# Mutating a minibinder against NusB

The target is NusB, a transcription antitermination protein from Salmonella gallinarum. Its binding site is largely helical, with nonpolar side chains among charged and polar ones and some contributions from loops.

Target sequence: MKPAARRRARECAVQALYSWQLSQNDIADVEYQFLAEQDVKDVDVLYFRELLSGVATNSAYLDGLMKPYLSRLLEELGQVEKAVLRIALFELSKRSDVPYKVAINEAIELAKTFGAEDSHKFVNGVLDKAAPVIRPNKK

Starting minibinder, 81 residues: DIEAELRALAEAVIARYPEMMREAGIDVDRLRRNPESLPLVLLRLAEHARRRGSPDYREIKRLFQRVDELAERLARERRAQ

Computed backbone of the complex, before any changes:
């Protein structure tokens, strides 16, 4: 499994989850349309699908993991920040093959790529508090 | 009218970044028919611009922040109907 292909999968997942969060479409339809419209030859497509399905299936649980550490209401959270945090928390809680530091670092990079000027600081602040609760051994 | 504002912004983006939209594989006609997709188009343009080191990257991100607020308001209005 190539790290670069997984990074591309996370980037694609932010975009697809953004679309899903704003629409009332099923995640499967969002996934299908994304894959039909995008060049994904450098993407780990299986991991992309896992991220979409995993976040959508577990969204209430993932939101619960972040909610105690938000400085504002969940409803006030930007859609990009919400997608980035949902991916990171899914990896931390459900993907033991993704190392603790990798999940956090990748989330910061996604926030830099897609978020506002300070989004990465916000994301890092939330994960600094939530991640140790999810993975106390930090592995 | 939020949808009318999104449509006007979509036309402005089409006019401002025509080459980048072609390079990113953006279907301009689909965007015109569905202006509510503009925030997703801008996310794709931001990713494309970042990977290419484009000087437009920061401007595209700032525009996304504006459009994202409009899209969220539109989604809330549609849920209330």
């Amino acid at each position: 499994m190539k790290p670069a292909a997984r990074r591309r999968a996370r980037e694609c997942a932010v975009q697809a989850l953004y679309s899903w969060q704003l629409s009332q479409n099923d995640i499967a339809d969002v996934e299908y349309q994304f894959l039909a419209e995008q060049d994904v030859k450098d993407v780990d497509v299986l991991y992309f699908r896992e991220l979409l399905s995993g976040v959508a299936t577990n969204s209430a649980y993932l939101d619960g993991l972040m909610k105690p550490y938000l400085s504002r209401l969940l409803e006030e959270l930007g859609q990009v920040e919400k997608a980035v945090l949902r991916i990171a928390l899914f990896e931390l809680s459900k993907r033991s093959d993704v190392p603790y530091k990798v999940a956090i670092n990748e989330a910061i990079e996604l926030a830099k790529t897609f978020g506002a000027e300070d989004s990465h600081k916000f994301v890092n602040g939330v994960l600094d508090k939530a991640a140790p609760v999810i993975r106390p051994n930090k592995k | 009218d939020i949808e009318a504002e999104l449509r006007a912004l979509a036309e402005a983006v089409i006019a401002r970044y025509p080459e980048m939209m072609r390079e990113a594989g953006i279907d301009v006609d689909r965007l015109r028919r569905n202006p509510e997709s503009l925030p997703l188009v801008l996310l794709r343009l931001a990713e494309h611009a970042r990977r290419r080191g484009s000087p437009d990257y920061r401007e595209i991100k700032r525009l996304f922040q504006r459009v994202d607020e409009l899209a969220e308001r539109l989604a809330r209005e549609r849920r209330a109907q």

All structures and binding effects described here are computed, not measured.

At the start, the binder's helix 4 lies against NusB Q15, Y18 and F114 and reaches the target's charged R8 and E11. Helix 5 meets NusB Y18, V80 and the stretch from K112 to E117, while helix 3 supplies a salt bridge to NusB E37. Each round mutates the parent, meaning the best design so far. Residues belong to the binder unless marked as NusB's or the target's.

Round 1. Q: With K61Q and F64V, is the binder predicted to hold NusB more firmly than the parent does? A: No, less firmly, so the parent stays. On helix 5, F64 rests against NusB Y18 and V80, whereas the smaller valine only grazes NusB F114. Q61 keeps a hydrogen bond to the target's G115 backbone but trades NusB K112 for A116. Lost aromatic packing is a likely cause, though the mutations are not tested separately.

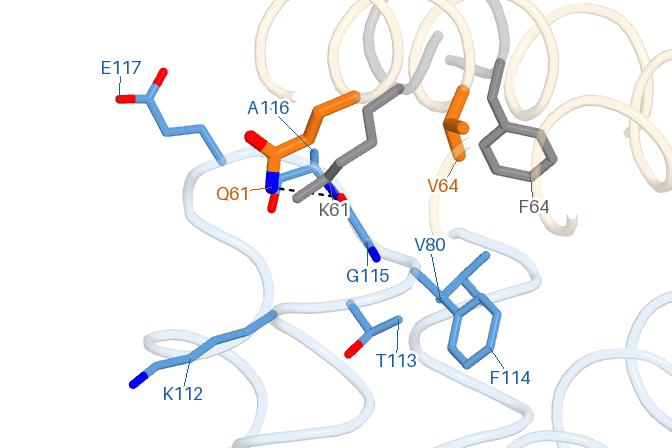
K61Q and F64V near NusB V80 and K112 to E117, with old side chains gray, new ones orange and target residues blue. These views use one predicted model apiece and draw its polar contacts as dashes; a bond that most other predictions lack is treated as absent in the text.

Round 2. Q: Does L40V lose or gain predicted affinity relative to the parent? A: It gains, and is carried forward. On helix 4, leucine contacts NusB Q15, while valine sits against NusB Y18 and S19. The shorter, branched side chain may fit this surface better, even though R58 loses its salt bridge to NusB E117 and R44 approaches the like-charged NusB R8.

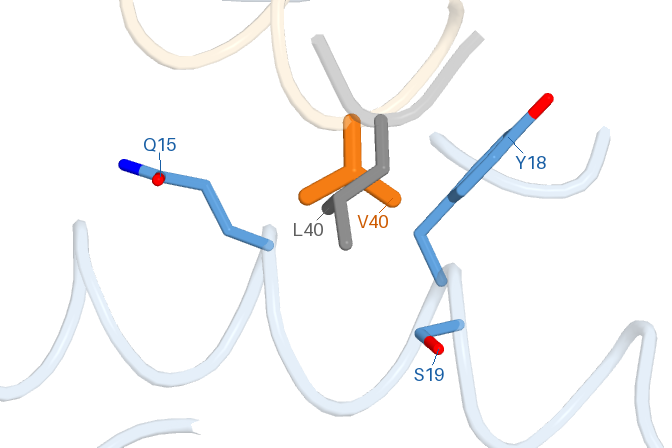
L40V beside NusB Q15, Y18 and S19.

Round 3. Q: Is the variant with V40Q, E47L and R51Y a poorer predicted binder than the parent? A: No, a better one, and all three helix 4 mutations are kept. Q40 still contacts NusB Y18. L47 gives up glutamate's salt bridge to NusB R8 and hydrogen bond to NusB Q15, but lies against the target's E11 and F114 without a repelling charge. Y51 trades a salt bridge to NusB D42 and repulsion from NusB R8 for packing against the target's R8 and E11, hydrogen bonding to the latter. Relief of like-charge pairs plausibly helps, but no single mutation can take the credit.

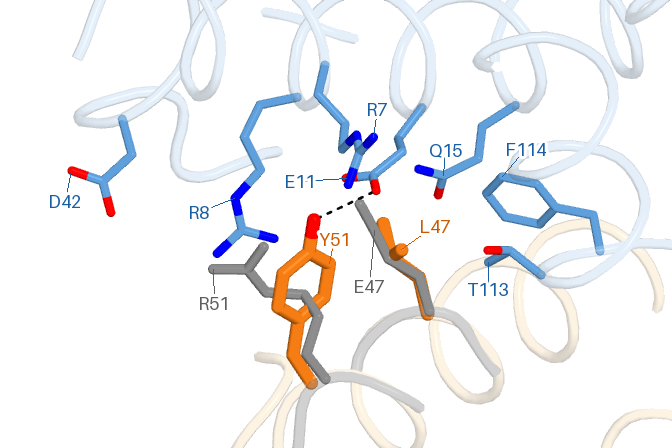
E47L and R51Y near NusB R8, E11, Q15, D42 and F114.

Round 4. Q: What do Q40M, F64Y and E72Q do to predicted target engagement? A: They weaken it, and are dropped. M40 adds contact with NusB S19, Y64 keeps NusB Y18 and V80, and Q72 on helix 5 retains a hydrogen bond to NusB Q79 while reaching NusB L22. These contacts do not explain the decline.

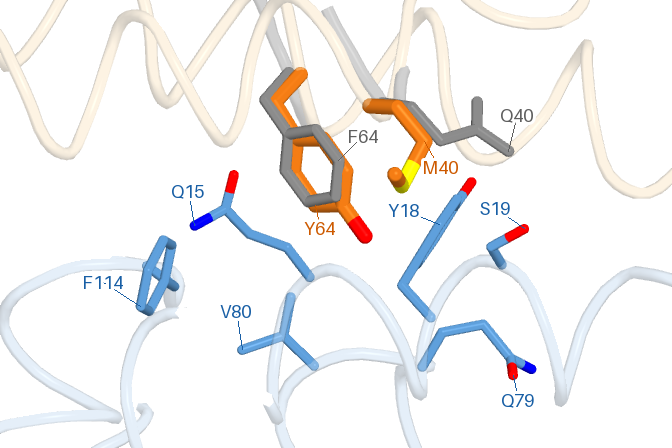
F64Y and Q40M near NusB Y18, S19 and V80.

Round 5. Q: Would Y51D and K61Y make modelled binding worse or better? A: Far worse, so the parent stays. In the parent, Y51 engages NusB R8 and E11, and K61 hydrogen bonds to the target backbone at K112 and G115. The variant cannot be placed reliably, so its contacts are unknown. Aspartate might repel NusB E11, and tyrosine might fit poorly against the backbone, but both ideas are conjecture.

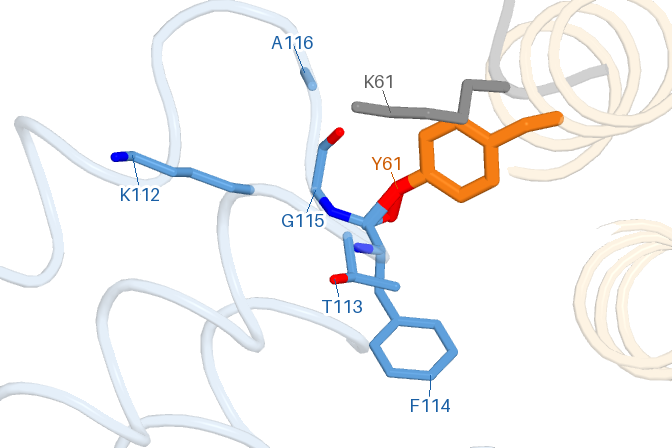
K61Y beside NusB K112 to A116.

Round 6. Q: With R44Q, is the binder expected to grip NusB more firmly? A: No, about as firmly as before, and the parent stays. Arginine on helix 4 both hydrogen bonds to NusB Q38 and leans against it. Glutamine keeps only the hydrogen bond, suggesting that the charge and extra packing add little.

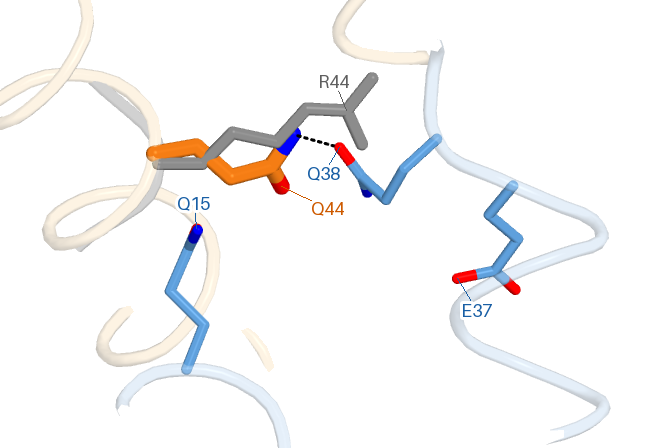
R44Q near NusB Q15, E37 and Q38.

Round 7. Q: Is D68F predicted to lose or gain affinity? A: It loses affinity, and is dropped. Aspartate on helix 5 hydrogen bonds to NusB Y18. Phenylalanine cannot, and settles against the target's Y18 and V80, while F64 leaves those residues for NusB F114. Q65 also loses NusB A116. The new ring seems to compete for a surface that F64 already covers.

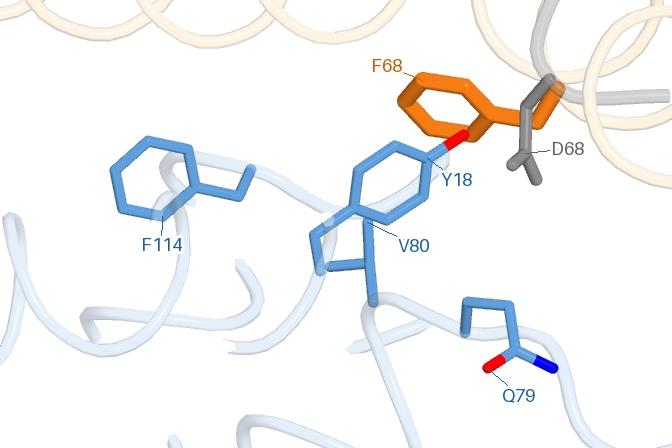
D68F among NusB Y18, Q79, V80 and F114.

Round 8. Q: Do P39V, L47Y and Q65T give a poorer predicted binder than the parent? A: Yes, a far poorer one, and none is kept. V39 on helix 4 retains contact with NusB Y18, but T65 on helix 5 loses NusB A116. Y47 adds NusB Q15, while nearby Y51 leaves the target's E11 for D42, and Y57 loses its bond to the NusB K112 backbone. Crowding by the larger Y47 is one possible explanation among the combined changes.

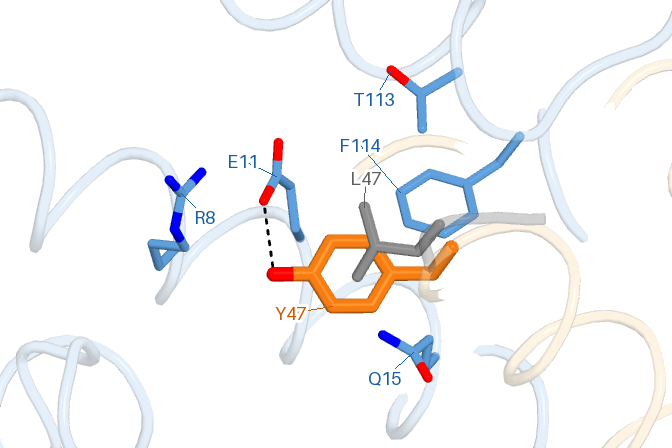
L47Y near NusB R8, E11, Q15 and F114.

Round 9. Q: What is the predicted consequence of R44Q and Y51K for engagement? A: Probably no change, so the parent stays. Q44 again hydrogen bonds to NusB Q38. K51 replaces tyrosine's packing and hydrogen bond with a salt bridge to NusB E11, but sits near the positive NusB R8. Attraction and repulsion may roughly balance.

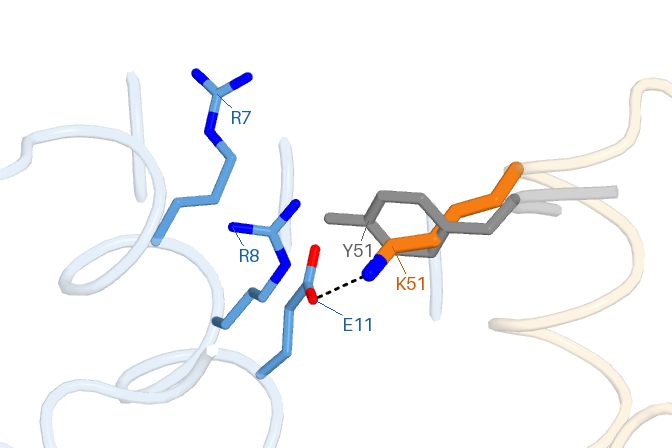
Y51K beside NusB R7, R8 and E11.

Round 10. Q: Would Y57F and E72V make computed binding worse or better? A: Better, and both helix 5 mutations are carried forward. Without the hydroxyl, F57 lies against NusB T113 instead of hydrogen bonding to the target's K112 and T113 backbone. V72 loses glutamate's hydrogen bond to NusB Q79 and only brushes the surface. Elsewhere, R30 gains packing with NusB E37, L47 reaches NusB T113, and R79 bonds to the NusB L22 backbone. The lost bonds may scarcely repay the cost of shedding water, though neither mutation is isolated.

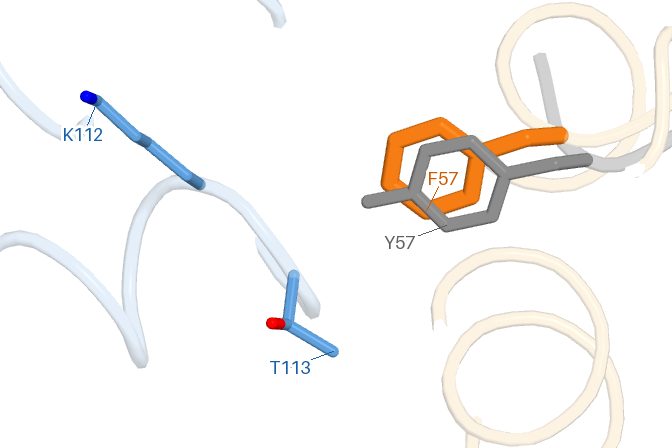
Y57F beside NusB K112 and T113.

Round 11. Q: With R79L, is the binder predicted to hold on more firmly? A: No, about equally, and the parent stays. On helix 5, arginine's hydrogen bonds to the target backbone at Q21 and L22 give way to leucine resting against NusB Q24. Either the exchange is even or this position contributes little.

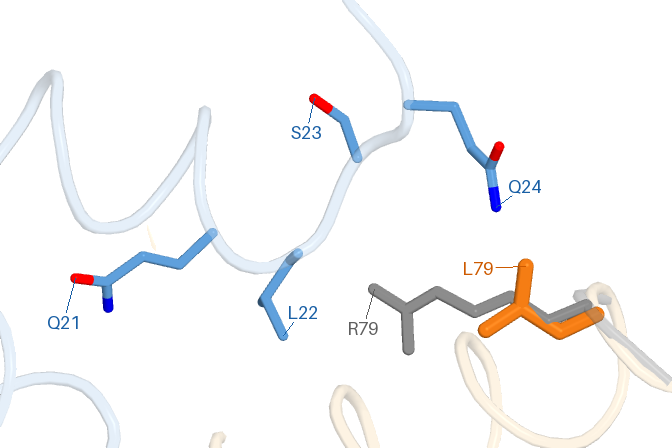
R79L beside NusB Q21 to Q24.

Round 12. Q: In the current parent, does R44Q lose or gain predicted affinity? A: Neither, so R44 remains. As in round 6, glutamine preserves the hydrogen bond to NusB Q38 and sheds the packing, which again appears dispensable.

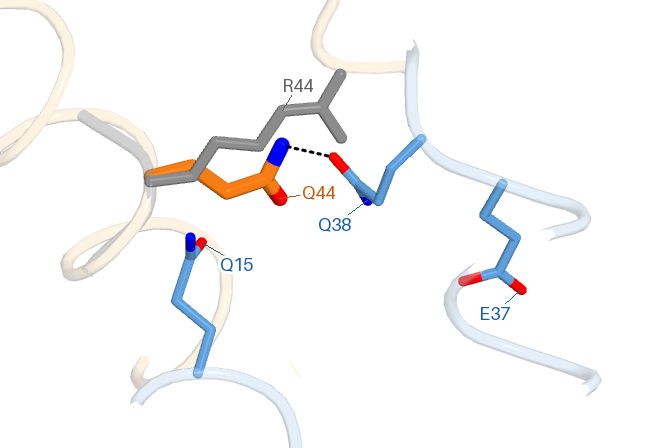
R44Q with NusB Q15, E37 and Q38.

Round 13. Q: Is the F64N variant expected to be a poorer binder than the parent? A: Yes, and it is dropped. Small, polar asparagine loses the ring's contacts with NusB Y18 and V80 and only skims NusB F114. This single mutation supports the inference from round 1 that covering this patch matters.

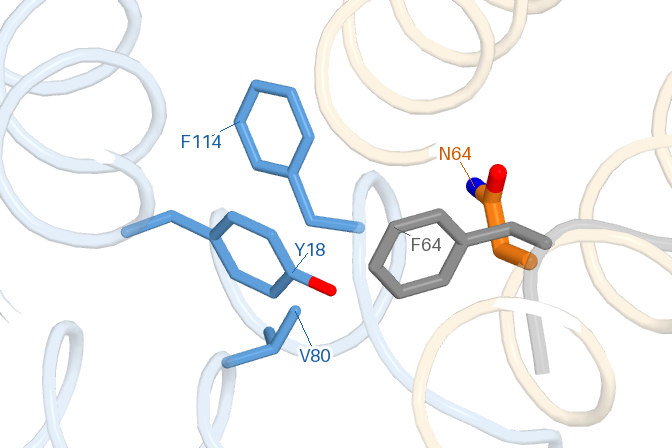
F64N near NusB Y18, V80 and F114.

Round 14. Q: How do Q40Y, L47R and Y51L affect modelled engagement? A: They weaken it, so the parent stays. Y40 contacts NusB Y18 and S19 but lacks the hydrogen bond that Q40 now makes to the latter. R47 forms a salt bridge with NusB E11 while approaching the like-charged NusB R8, and L51 makes no lasting contact. Any of these losses, or the repulsion, could contribute.

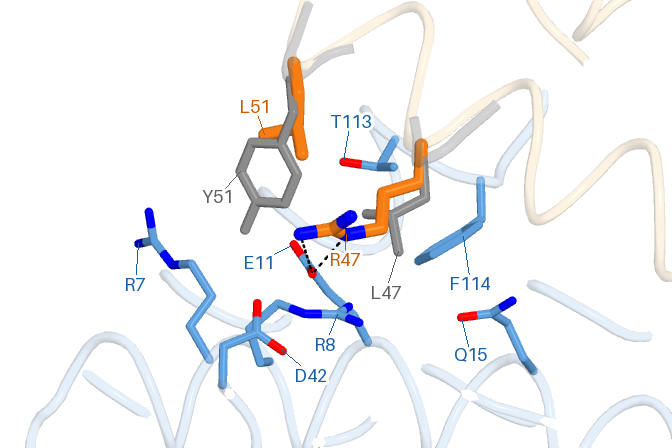
L47R and Y51L near NusB R8, E11, T113 and F114.

Round 15. Q: Would R30E, R58Q and D68P make predicted binding worse or better? A: Far worse, and all are dropped. E30 on helix 3 and Q58 on helix 5 lose the salt bridges to NusB E37 and E117, respectively. P68 loses the hydrogen bond to NusB Y18 and hardly reaches it. Proline may also distort helix 5, but its effect cannot be separated from the charge changes.

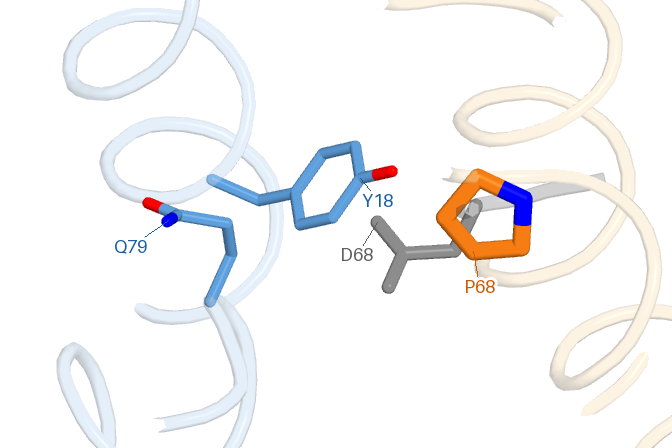
D68P near NusB Y18 and Q79.

Round 16. Q: With R58M, is the binder expected to hold NusB more firmly? A: No, about as firmly, and R58 remains. Methionine lies against NusB E117 in place of the salt bridge, suggesting that this charge pair is replaceable.

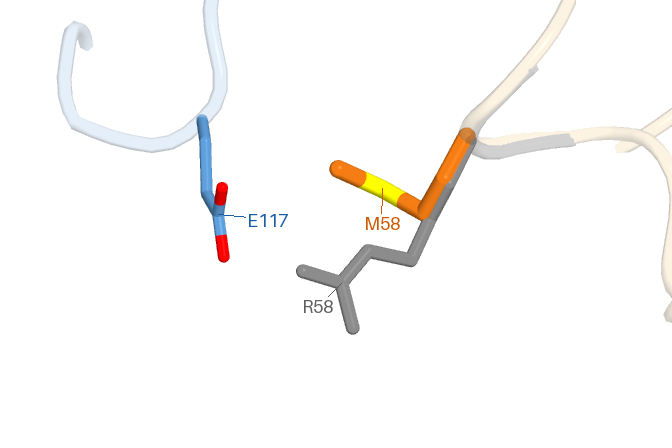
R58M beside NusB E117.

Round 17. Q: Does the variant with R30K and D68N lose or gain predicted affinity? A: Neither, so the parent stays. Lysine retains the salt bridge to NusB E37, and asparagine retains both packing and a hydrogen bond with NusB Y18. These conservative mutations appear to preserve the useful chemistry.

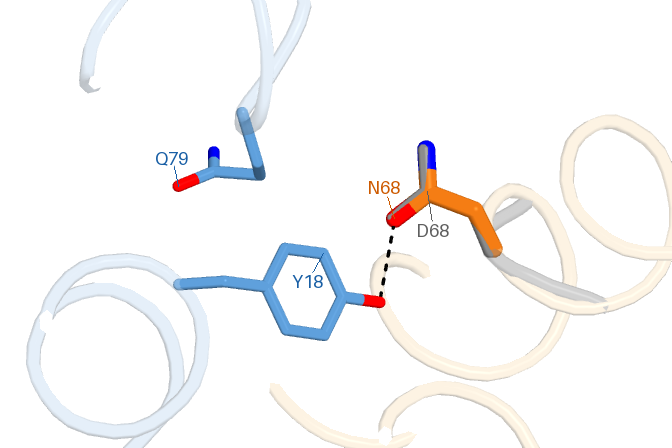
D68N near NusB Y18 and Q79.

The best design comes from round 10 and differs from the start by L40Q, E47L, R51Y, Y57F and E72V. It is predicted to bind far better than the starting design, with a confidently modelled interface.

Final sequence: DIEAELRALAEAVIARYPEMMREAGIDVDRLRRNPESLPQVLLRLALHARYRGSPDFREIKRLFQRVDELAVRLARERRAQ

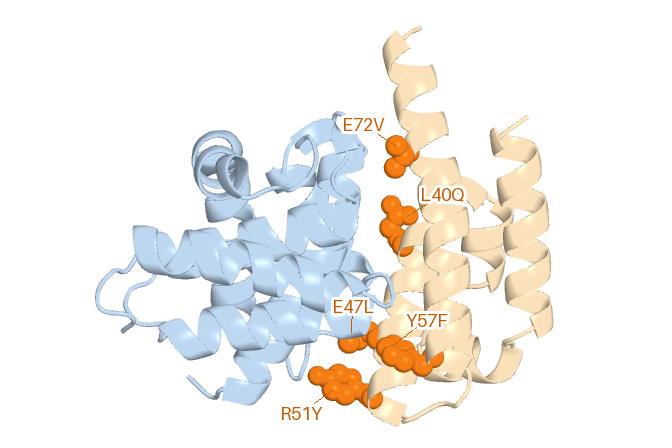
The final complex, with NusB pale blue, the binder pale orange and side chains that differ from the start as orange spheres.

The predictions favor a binder whose helices 4 and 5 surround NusB Y18, using P39, Q40, L43, F64 and D68. The clearest preferences are phenylalanine at 64, spanning the target's Y18 and V80, and a small hydrogen-bonding residue, aspartate or asparagine, at 68. At 40, valine outperforms leucine, and glutamine serves in the best combination. Near NusB R8 and E11, the favored pairing is leucine at 47 with tyrosine at 51, although lysine at 51 also engages the target's E11 and is tolerated. Nonpolar F57 and V72 are favored together. Either arginine or lysine at 30 pairs with NusB E37, while 44, 58 and 79 accept the neutral replacements tried.

The predictions disfavor a small side chain at 64 and a competing ring at 68. On the less certain evidence of combined mutations, they also argue against tyrosine or arginine at 47, aspartate or leucine at 51, tyrosine at 61, charge reversal at 30 and proline at 68.